Nanobody variants against ribosomal protein bS16

Target, small ribosomal subunit protein bS16 from Lachnospira eligens: MAVKIRLKRLGEKKNPFYRIIVADSRSPRNGRFIDEIGTYDPNYDPCKLNIDAEAAKKWLSNGAQPTEVVGKLFKMAGIEK

Starting nanobody, numbered sequentially along the chain: EVQLVESGGGVVQPGGSLRLSCAASGFDIEYTDSYWYRQAAGIERELIASIGVIGGIKYVDSVKGRFTISRDNSENTMYLQMNSLRAEDTGLYYCASSRFVLGSSGLESVMYWGQGTLVTVSS

Here is the predicted structure of the unmutated complex.
Amino acid sequence: MAVKIRLKRLGEKKNPFYRIIVADSRSPRNGRFIDEIGTYDPNYDPCKLNIDAEAAKKWLSNGAQPTEVVGKLFKMAGIEK
Amino acid sequence: EVQLVESGGGVVQPGGSLRLSCAASGFDIEYTDSYWYRQAAGIERELIASIGVIGGIKYVDSVKGRFTISRDNSENTMYLQMNSLRAEDTGLYYCASSRFVLGSSGLESVMYWGQGTLVTVSS
């Protein structure tokens, strides 16, 4: 069993909006997910980033694997294991 | 301490080129959304280029095709290559980066600014 933390892209082609989700690695990208722990909206200056830091840390401690881009967002937010 | 320091500004003739640098210290620029702004005399500061943490690059139409934003994560530095400069490009150029801190109501954005570097395009 591999649990991933990844982005789910929403919004329009020129105005993407992202949800940060926890999902089984076998799940389709548009399918079910286990938890939603945040959002990232790059369309603002400054950008808008919301992460439930407690939830993120708990999933990381339980072995969930963030994608490279989610890892960068976690670092932007100051979230570490 | 977080710091952004611009350099590379100067006086150049129309049609010339300049490369601005924005050196970051106290944080990794790779993990930020970062920006170039400019301010001409008597005008509000305007966003001209941005480079996102997940790779998105945007330009305002007036500089598109002439300016190129880039980031060198190993040098912790962002750049703005400015080609085909025009008189209307004259102004103070600022770099900025978004970071976040945990406040009482969750993550709060903080924008850090450099001091600015002057670009003068004179005929």

All structures and binding outcomes here were computed, with no affinity measurements behind them.

Round 1. Ile54Leu changed a binder CDR2 residue that lay against target Tyr18, Tyr40 and Val69. Here the mutation raised predicted binding greatly, and the variant became the current lead. Leucine touched the same residues, so the contacts alone did not explain the gain. Moving the side-chain branch farther from the backbone may have improved the fit to this hydrophobic patch.

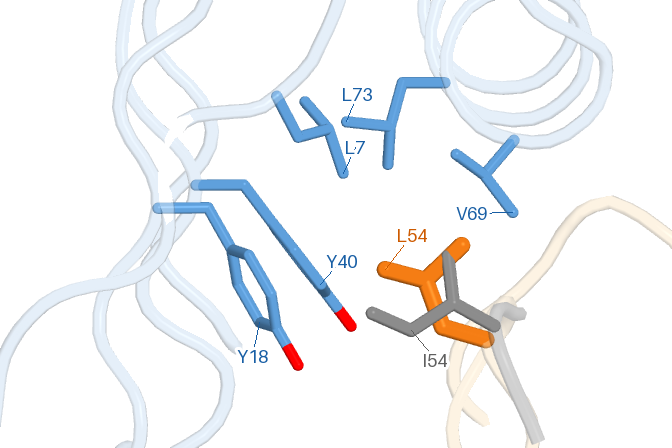
Ile54Leu, with the old side chain in gray, the new one in orange, and target Leu7, Tyr18, Tyr40, Val69 and Leu73 in blue. Here and below, any dashes link polar atoms that lie close in one sampled model; a bond that most other predictions lack is treated as absent in the text.

Round 2. Tyr31Trp replaced a CDR1 tyrosine that rested on target Lys72 and Lys75 and hydrogen-bonded to the latter. Scored the variant; predicted verdict detrimental, so it was dropped. Tryptophan kept only the packing against Lys75. Elsewhere, binder Leu54 reached target Lys72, while binder Asp33 stopped packing against target Tyr40. The tyrosine hydroxyl probably mattered, since an indole ring cannot accept a lysine's hydrogen bond in the same way.

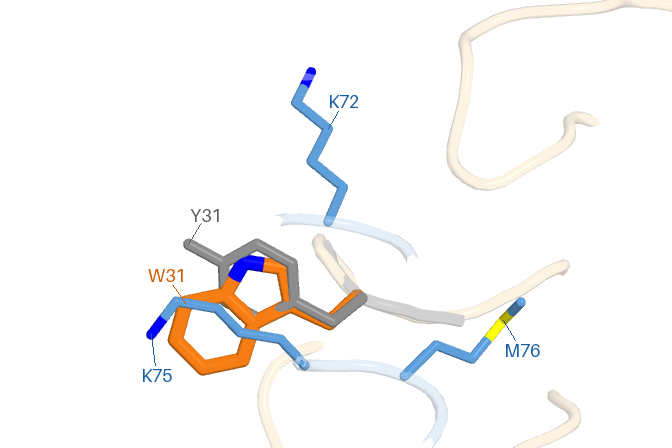
Tyr31Trp beside target Lys72, Lys75 and Met76.

Round 3. Asp33Gly + Leu102Ile altered a CDR1 aspartate that hydrogen-bonded to target Tyr40 and touched Cys47, and a CDR3 leucine that met target Ala53. I called the pair a predicted winner for binding, and it became the current lead. Gly33 only grazed target Met76, and Ile102 stayed on Ala53. Among the surrounding shifts, binder Ser50 gained a hydrogen bond to target Asp45, and binder Tyr35 traded its bond to the target Cys47 backbone for packing on Pro46. This resettling may have helped, but neither mutation could be credited alone.

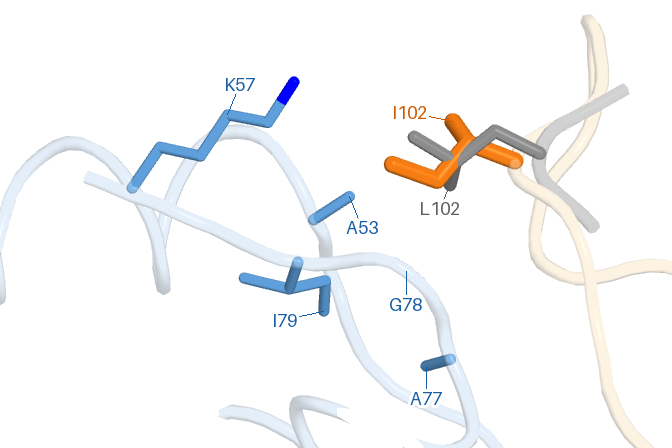
Leu102Ile near target Ala53, Lys57, Ala77 and Ile79.

Round 4. Gly33Asp + Tyr35Met changed two CDR1 residues: the glycine that grazed target Met76 and the tyrosine over target Asp45 and Pro46. The model said the pair strengthened the interface, and it was carried forward as the current lead. The restored Asp33 hydrogen-bonded to the target Cys47 backbone and lay against Cys47 and Met76, while Met35 kept the tyrosine's partners. A slimmer, flexible methionine may have let the aspartate settle against this target loop, though the round did not separate their effects.

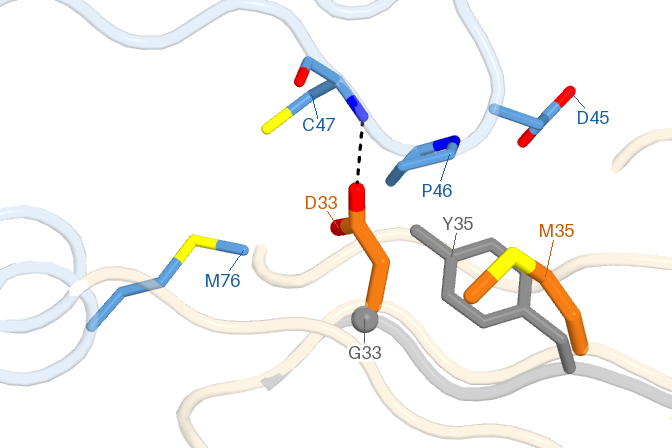
Gly33Asp + Tyr35Met with target Asp45, Pro46, Cys47 and Met76.

Round 5. Leu54His + Ser109Tyr replaced the CDR2 leucine nestled among target Tyr40, Val69, Lys72 and Leu73, and a CDR3 serine that skimmed target Pro46. When it came to this pair, predicted binding got much worse. His54 hydrogen-bonded to Tyr40 and touched target Pro42 but left the helix residues, while Tyr109 leaned on Pro46. A new salt bridge between binder Glu30 and target Lys72 did not compensate. Putting a polar ring in a hydrophobic site was the likelier cause, although Tyr109 could have contributed.

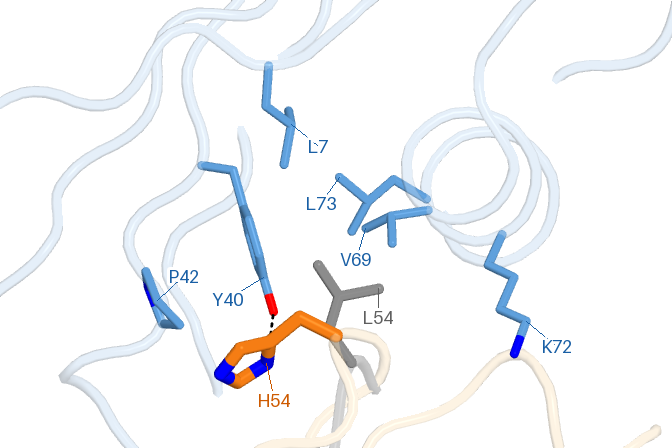
Leu54His among target Tyr40, Pro42, Val69, Lys72 and Leu73.

Round 6. Ser98Tyr enlarged a CDR3 residue that sat against target Pro46. Here the mutation lowered predicted binding. Tyrosine kept Pro46, reached target Cys47 and Met76, and hydrogen-bonded to the Cys47 backbone. However, binder Asp33 lost its own hold on Cys47, and binder Tyr31 lost its bond to target Lys75. The ring seemed to gain its contacts by displacing more useful ones.

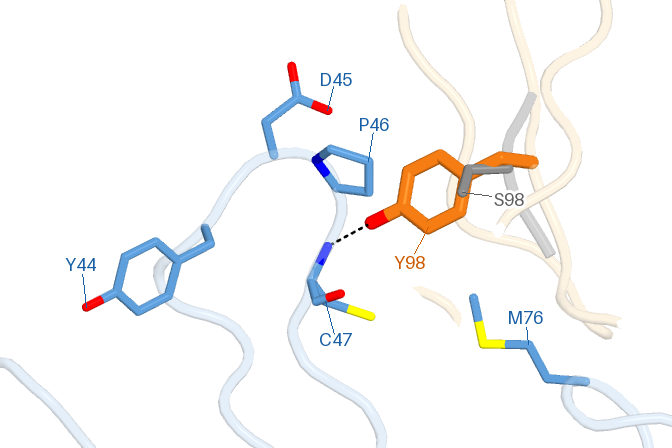
Ser98Tyr with target Asp45, Pro46, Cys47 and Met76.

Round 7. Met35Tyr + Phe100Tyr changed the CDR1 methionine on target Asp45 and Pro46, and the CDR3 phenylalanine on target Cys47, Leu49 and Met76. Scored the double variant; predicted verdict strongly detrimental. Both tyrosines hydrogen-bonded to the Cys47 backbone, and Tyr100 also to that of Leu49. Meanwhile Tyr35 lacked the Asp45 contact, and the bonds from binder Asp33 to Cys47 and from binder Ser50 to Asp45 disappeared. One or both tyrosines probably upset the polar network along this target loop.

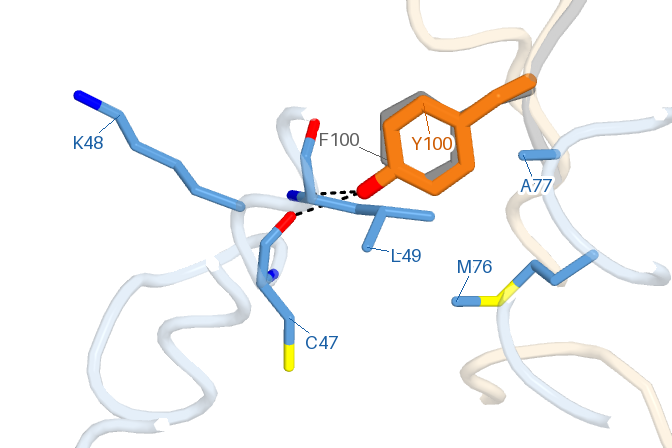
Phe100Tyr beside target Cys47, Leu49, Met76 and Ala77.

Round 8. Asp33Leu + Arg99Ala removed the CDR1 aspartate bonded to the target Cys47 backbone and a CDR3 arginine that only brushed target Met76. I called the pair a heavy loser for predicted binding. The nanobody could not be placed reliably on the target, leaving no new contacts to interpret. The aspartate seemed the more serious loss, because it had been more engaged and a leucine side chain cannot hydrogen-bond.

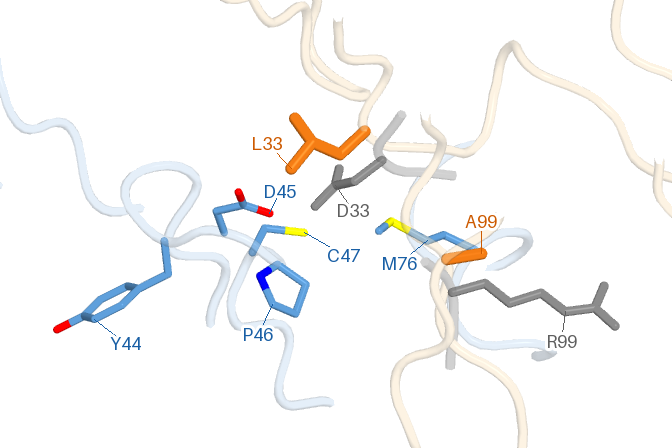
Asp33Leu + Arg99Ala with target Asp45, Pro46, Cys47 and Met76.

Round 9. Tyr31Gln + Ser50Tyr replaced the CDR1 ring lying on target Lys72 and Lys75, and the CDR2 serine hydrogen-bonded to target Asp45. The model said the pair severely weakened the interface. No trustworthy binding geometry emerged. Glutamine may have offered the lysines too little flat surface, or tyrosine may have overfilled the serine's space; the two effects could not be told apart.

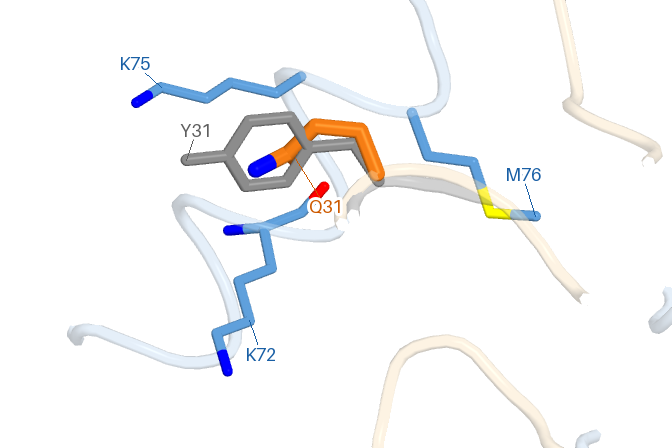
Tyr31Gln laid onto the earlier design's pose, with target Lys72, Lys75 and Met76.

Round 10. Met111Phe changed a CDR3 residue in contact with target Pro46. When it came to this mutation, predicted binding stayed about where it was, and the current lead kept methionine. Phenylalanine covered the same proline and added no partners, suggesting that either hydrophobic side chain could serve.

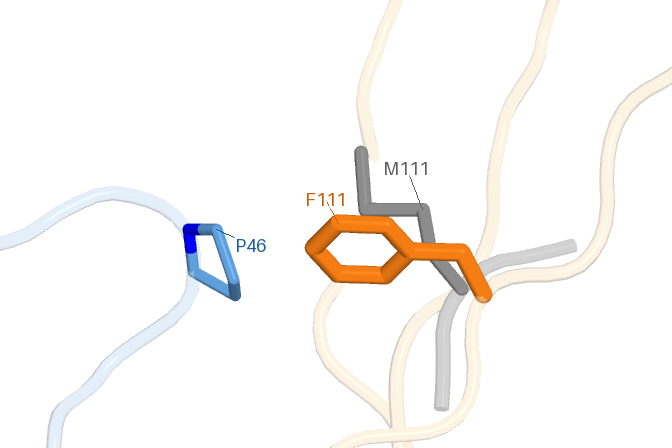
Met111Phe next to target Pro46.

Round 11. Val53Trp + Leu54Met altered neighbors in CDR2: the valine touched target Tyr40 and Met76, and the leucine touched target Tyr40, Val69, Lys72 and Leu73. Here the pair lowered predicted binding sharply. The modelled complex was too uncertain to yield contacts. Tryptophan was plausibly too large for the space between the target's strand and helix, though losing leucine's shape may also have hurt.

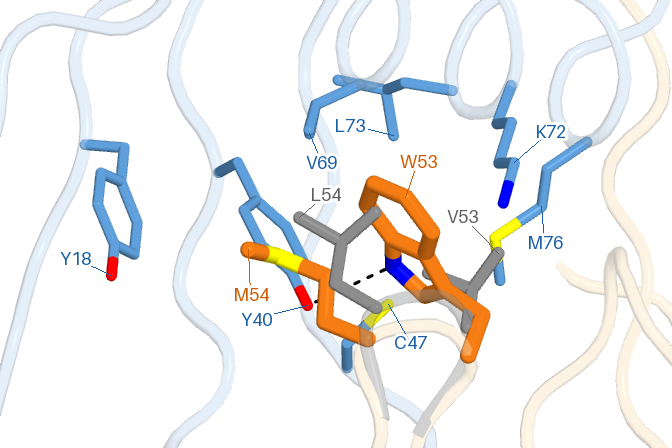
Val53Trp + Leu54Met among target Tyr40, Val69, Lys72, Leu73 and Met76.

Round 12. Met35Tyr + Phe100Leu replaced the CDR1 methionine over target Asp45 and Pro46, and the CDR3 ring against target Cys47, Leu49 and Met76. Scored the variant; computed verdict highly detrimental. It had no dependable docking arrangement. Tyr35 had also appeared in round 7, which made it a suspect, but the smaller leucine may have underfilled the phenylalanine's site as well.

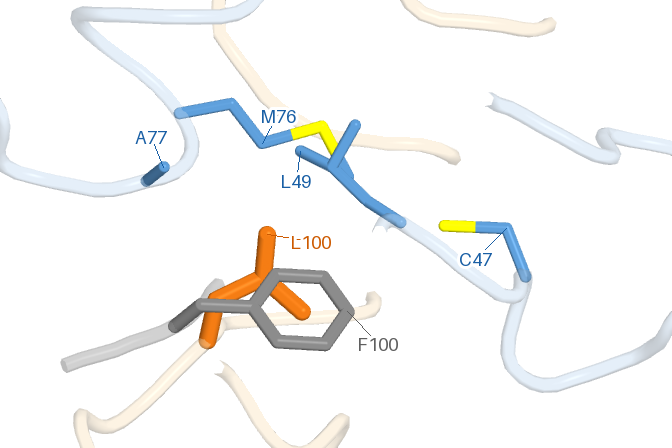
Phe100Leu with target Cys47, Leu49, Met76 and Ala77.

Round 13. Arg99Trp exchanged the CDR3 arginine that lightly brushed target Met76. I called it neutral for predicted binding, and it was not kept. Tryptophan made the same marginal contact. Tolerance of such a different side chain suggested that position 99 contributed little, and pointed further toward Asp33Leu as the problem in round 8.

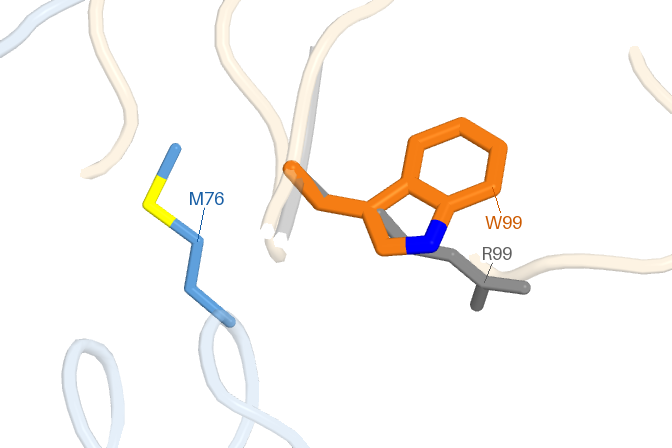
Arg99Trp near target Met76.

Round 14. Phe100Tyr, alone this time, changed the CDR3 residue that packed against target Cys47, Leu49 and Met76 and shared a backbone hydrogen bond with Met76. The model said it left the interface about as strong, and the current lead stood. Tyrosine kept that bond, traded packing on Cys47 for target Ala77, and bonded to the Cys47 and Leu49 backbones. The new bonds perhaps just repaid the cost of stripping water from the hydroxyl. By comparison, Met35Tyr appeared responsible for the large loss in round 7, at least alongside Tyr100.

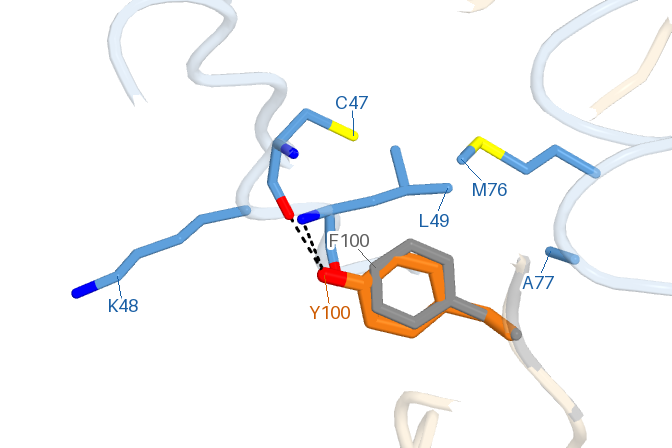
Phe100Tyr among target Cys47, Lys48, Leu49, Met76 and Ala77.

Round 15. Ser98Lys replaced the small CDR3 residue beside target Pro46. When it came to this mutation, predicted binding got far worse. Lysine kept Pro46 and hydrogen-bonded to the target Cys47 backbone, while binder Lys58 gained a bond to the target Asn43 backbone, so the contacts did not explain the drop. With round 6, the result suggested little room at position 98, and partial burial of a charge may have added to the penalty.

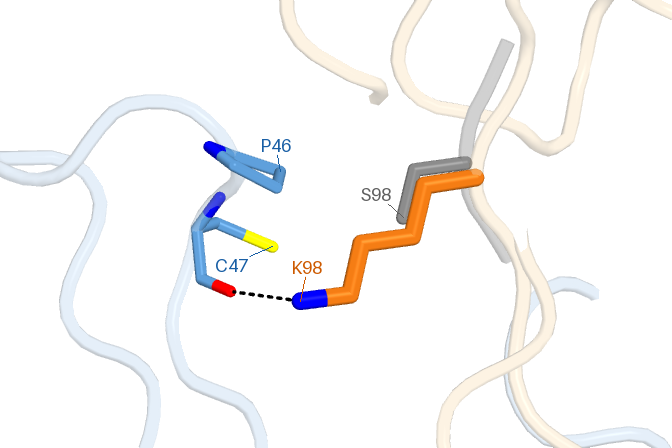
Ser98Lys beside target Pro46 and Cys47.

Round 16. Met35Trp + Lys58Arg changed the CDR1 methionine on target Asp45 and Pro46, and a CDR2 lysine that salt-bridged Asp45 and bonded to the target Pro42 backbone. Here the pair lowered expected binding. Trp35 kept both partners and added a hydrogen bond to Asp45, while Arg58 retained the polar links but no longer packed against Asp45. Binder Leu47 and Ser50 also lost Asp45, and binder Tyr31 lost its bond to target Lys75. Two larger side chains probably crowded the aspartate's other partners.

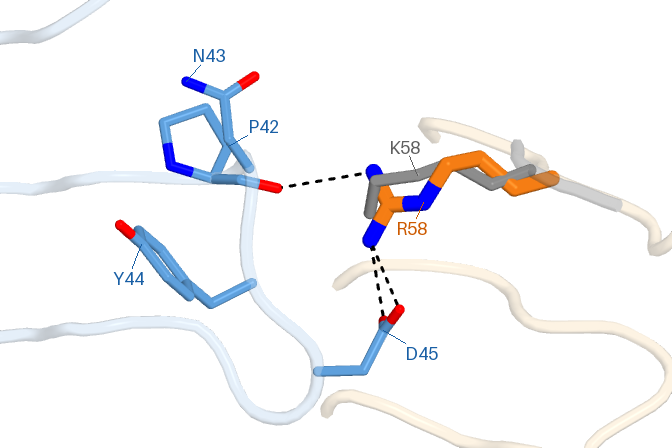
Lys58Arg with target Pro42, Asn43, Tyr44 and Asp45.

Round 17. Leu54Tyr replaced the CDR2 leucine between target Tyr40 and the helix bearing Val69, Lys72 and Leu73. Scored the variant; predicted verdict severely detrimental. The model settled on no convincing complex. As a single mutation, it showed that position 54 was sensitive in its own right, presumably because a long, rigid ring with a polar tip could not fit where leucine did.

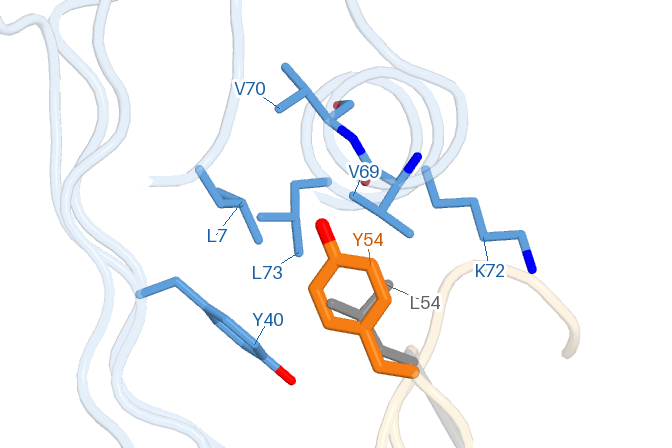
Leu54Tyr laid onto the earlier design's pose, with target Tyr40, Val69, Lys72 and Leu73.

Round 18. Lys58Ala shortened the CDR2 lysine that paired with target Asp45 and bonded to the target Pro42 backbone. I called it a loser for predicted binding. Alanine made no lasting contact with the target. The position seemed to need both reach and positive charge to engage this acidic part of the loop.

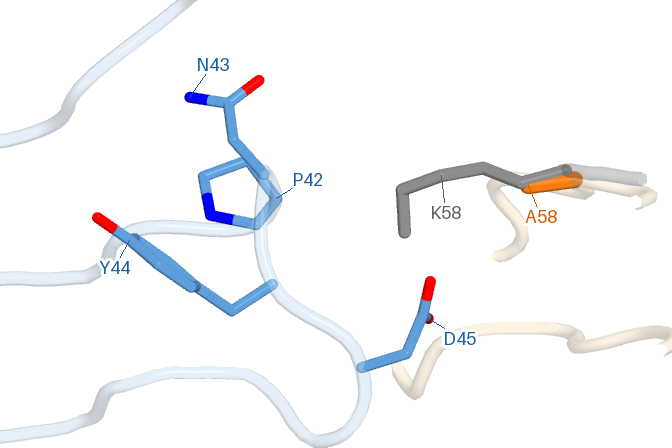
Lys58Ala near target Pro42, Asn43, Tyr44 and Asp45.

Round 19. Arg99Gln + Leu107Gly changed two CDR3 residues: the arginine at the fringe of target Met76, and a leucine spanning target Leu49, Asn50, Ile51 and Ala77. The model said the pair greatly weakened the interface. Gln99 had no persistent partner, and Gly107 scarcely reached Leu49. Given the tolerance at position 99 in round 13, losing the leucine's hydrophobic packing was the likely cause, perhaps compounded by a floppier loop.

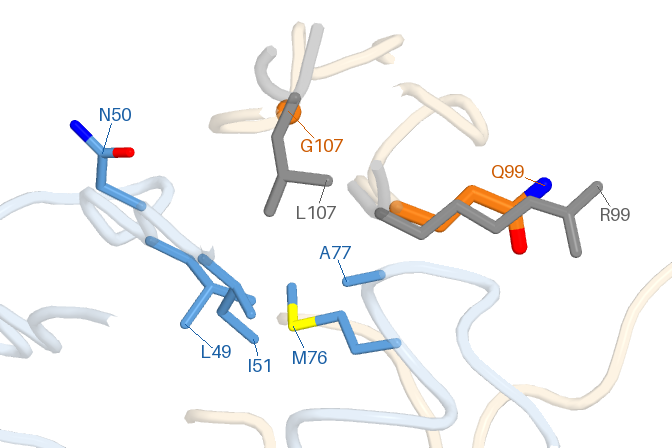
Arg99Gln + Leu107Gly with target Leu49, Asn50, Ile51, Met76 and Ala77.

The best design overall was the lead from round 4, differing from the start by Tyr35Met + Ile54Leu + Leu102Ile. It ranked far above the start in predicted binding, and its interface was modelled with confidence.

Final sequence: EVQLVESGGGVVQPGGSLRLSCAASGFDIEYTDSMWYRQAAGIERELIASIGVLGGIKYVDSVKGRFTISRDNSENTMYLQMNSLRAEDTGLYYCASSRFVIGSSGLESVMYWGQGTLVTVSS

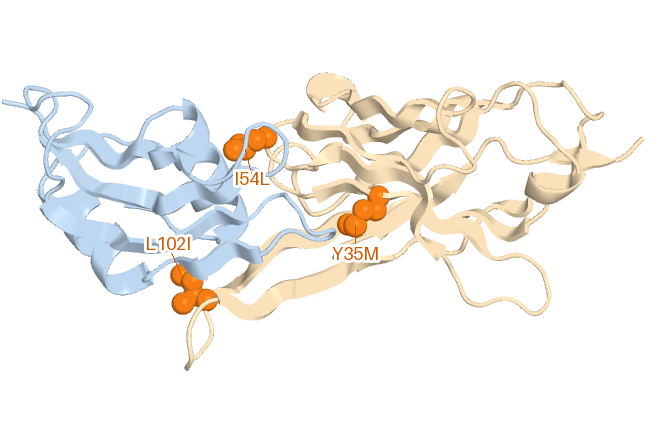
The whole final complex, with the target in pale blue, the binder in pale orange and side chains that differ from the start as orange spheres.

For this target, the predictions favored well-fitted hydrophobic side chains along the helix from Val69 to Ala77 and the nearby strands. The clearest preference was for leucine at binder position 54, beside a compact Val53. Binder position 100 accepted phenylalanine or tyrosine against target Leu49 and Met76, and binder Leu107 appeared important for covering the strand from target Leu49 to Ile51. Tyrosine was the best residue tried at binder position 31, where it could both pack against the target's lysines and hydrogen-bond to one.

Along the target loop from Pro42 to Cys47, the predictions favored a polar network of binder Asp33, Ser50 and Lys58, with a flexible methionine at 35 and a small serine at 98. Binder positions 99 and 111 tolerated aromatic replacements without gain. The changes to avoid were rings at 54, bulk at 98, truncation at 58 and, on the evidence of paired mutations, large rings at 35, 50 or 53, leucine at 33 and glycine at 107. Extra hydrogen bonds brought no predicted benefit when a larger side chain made them at the expense of existing ones.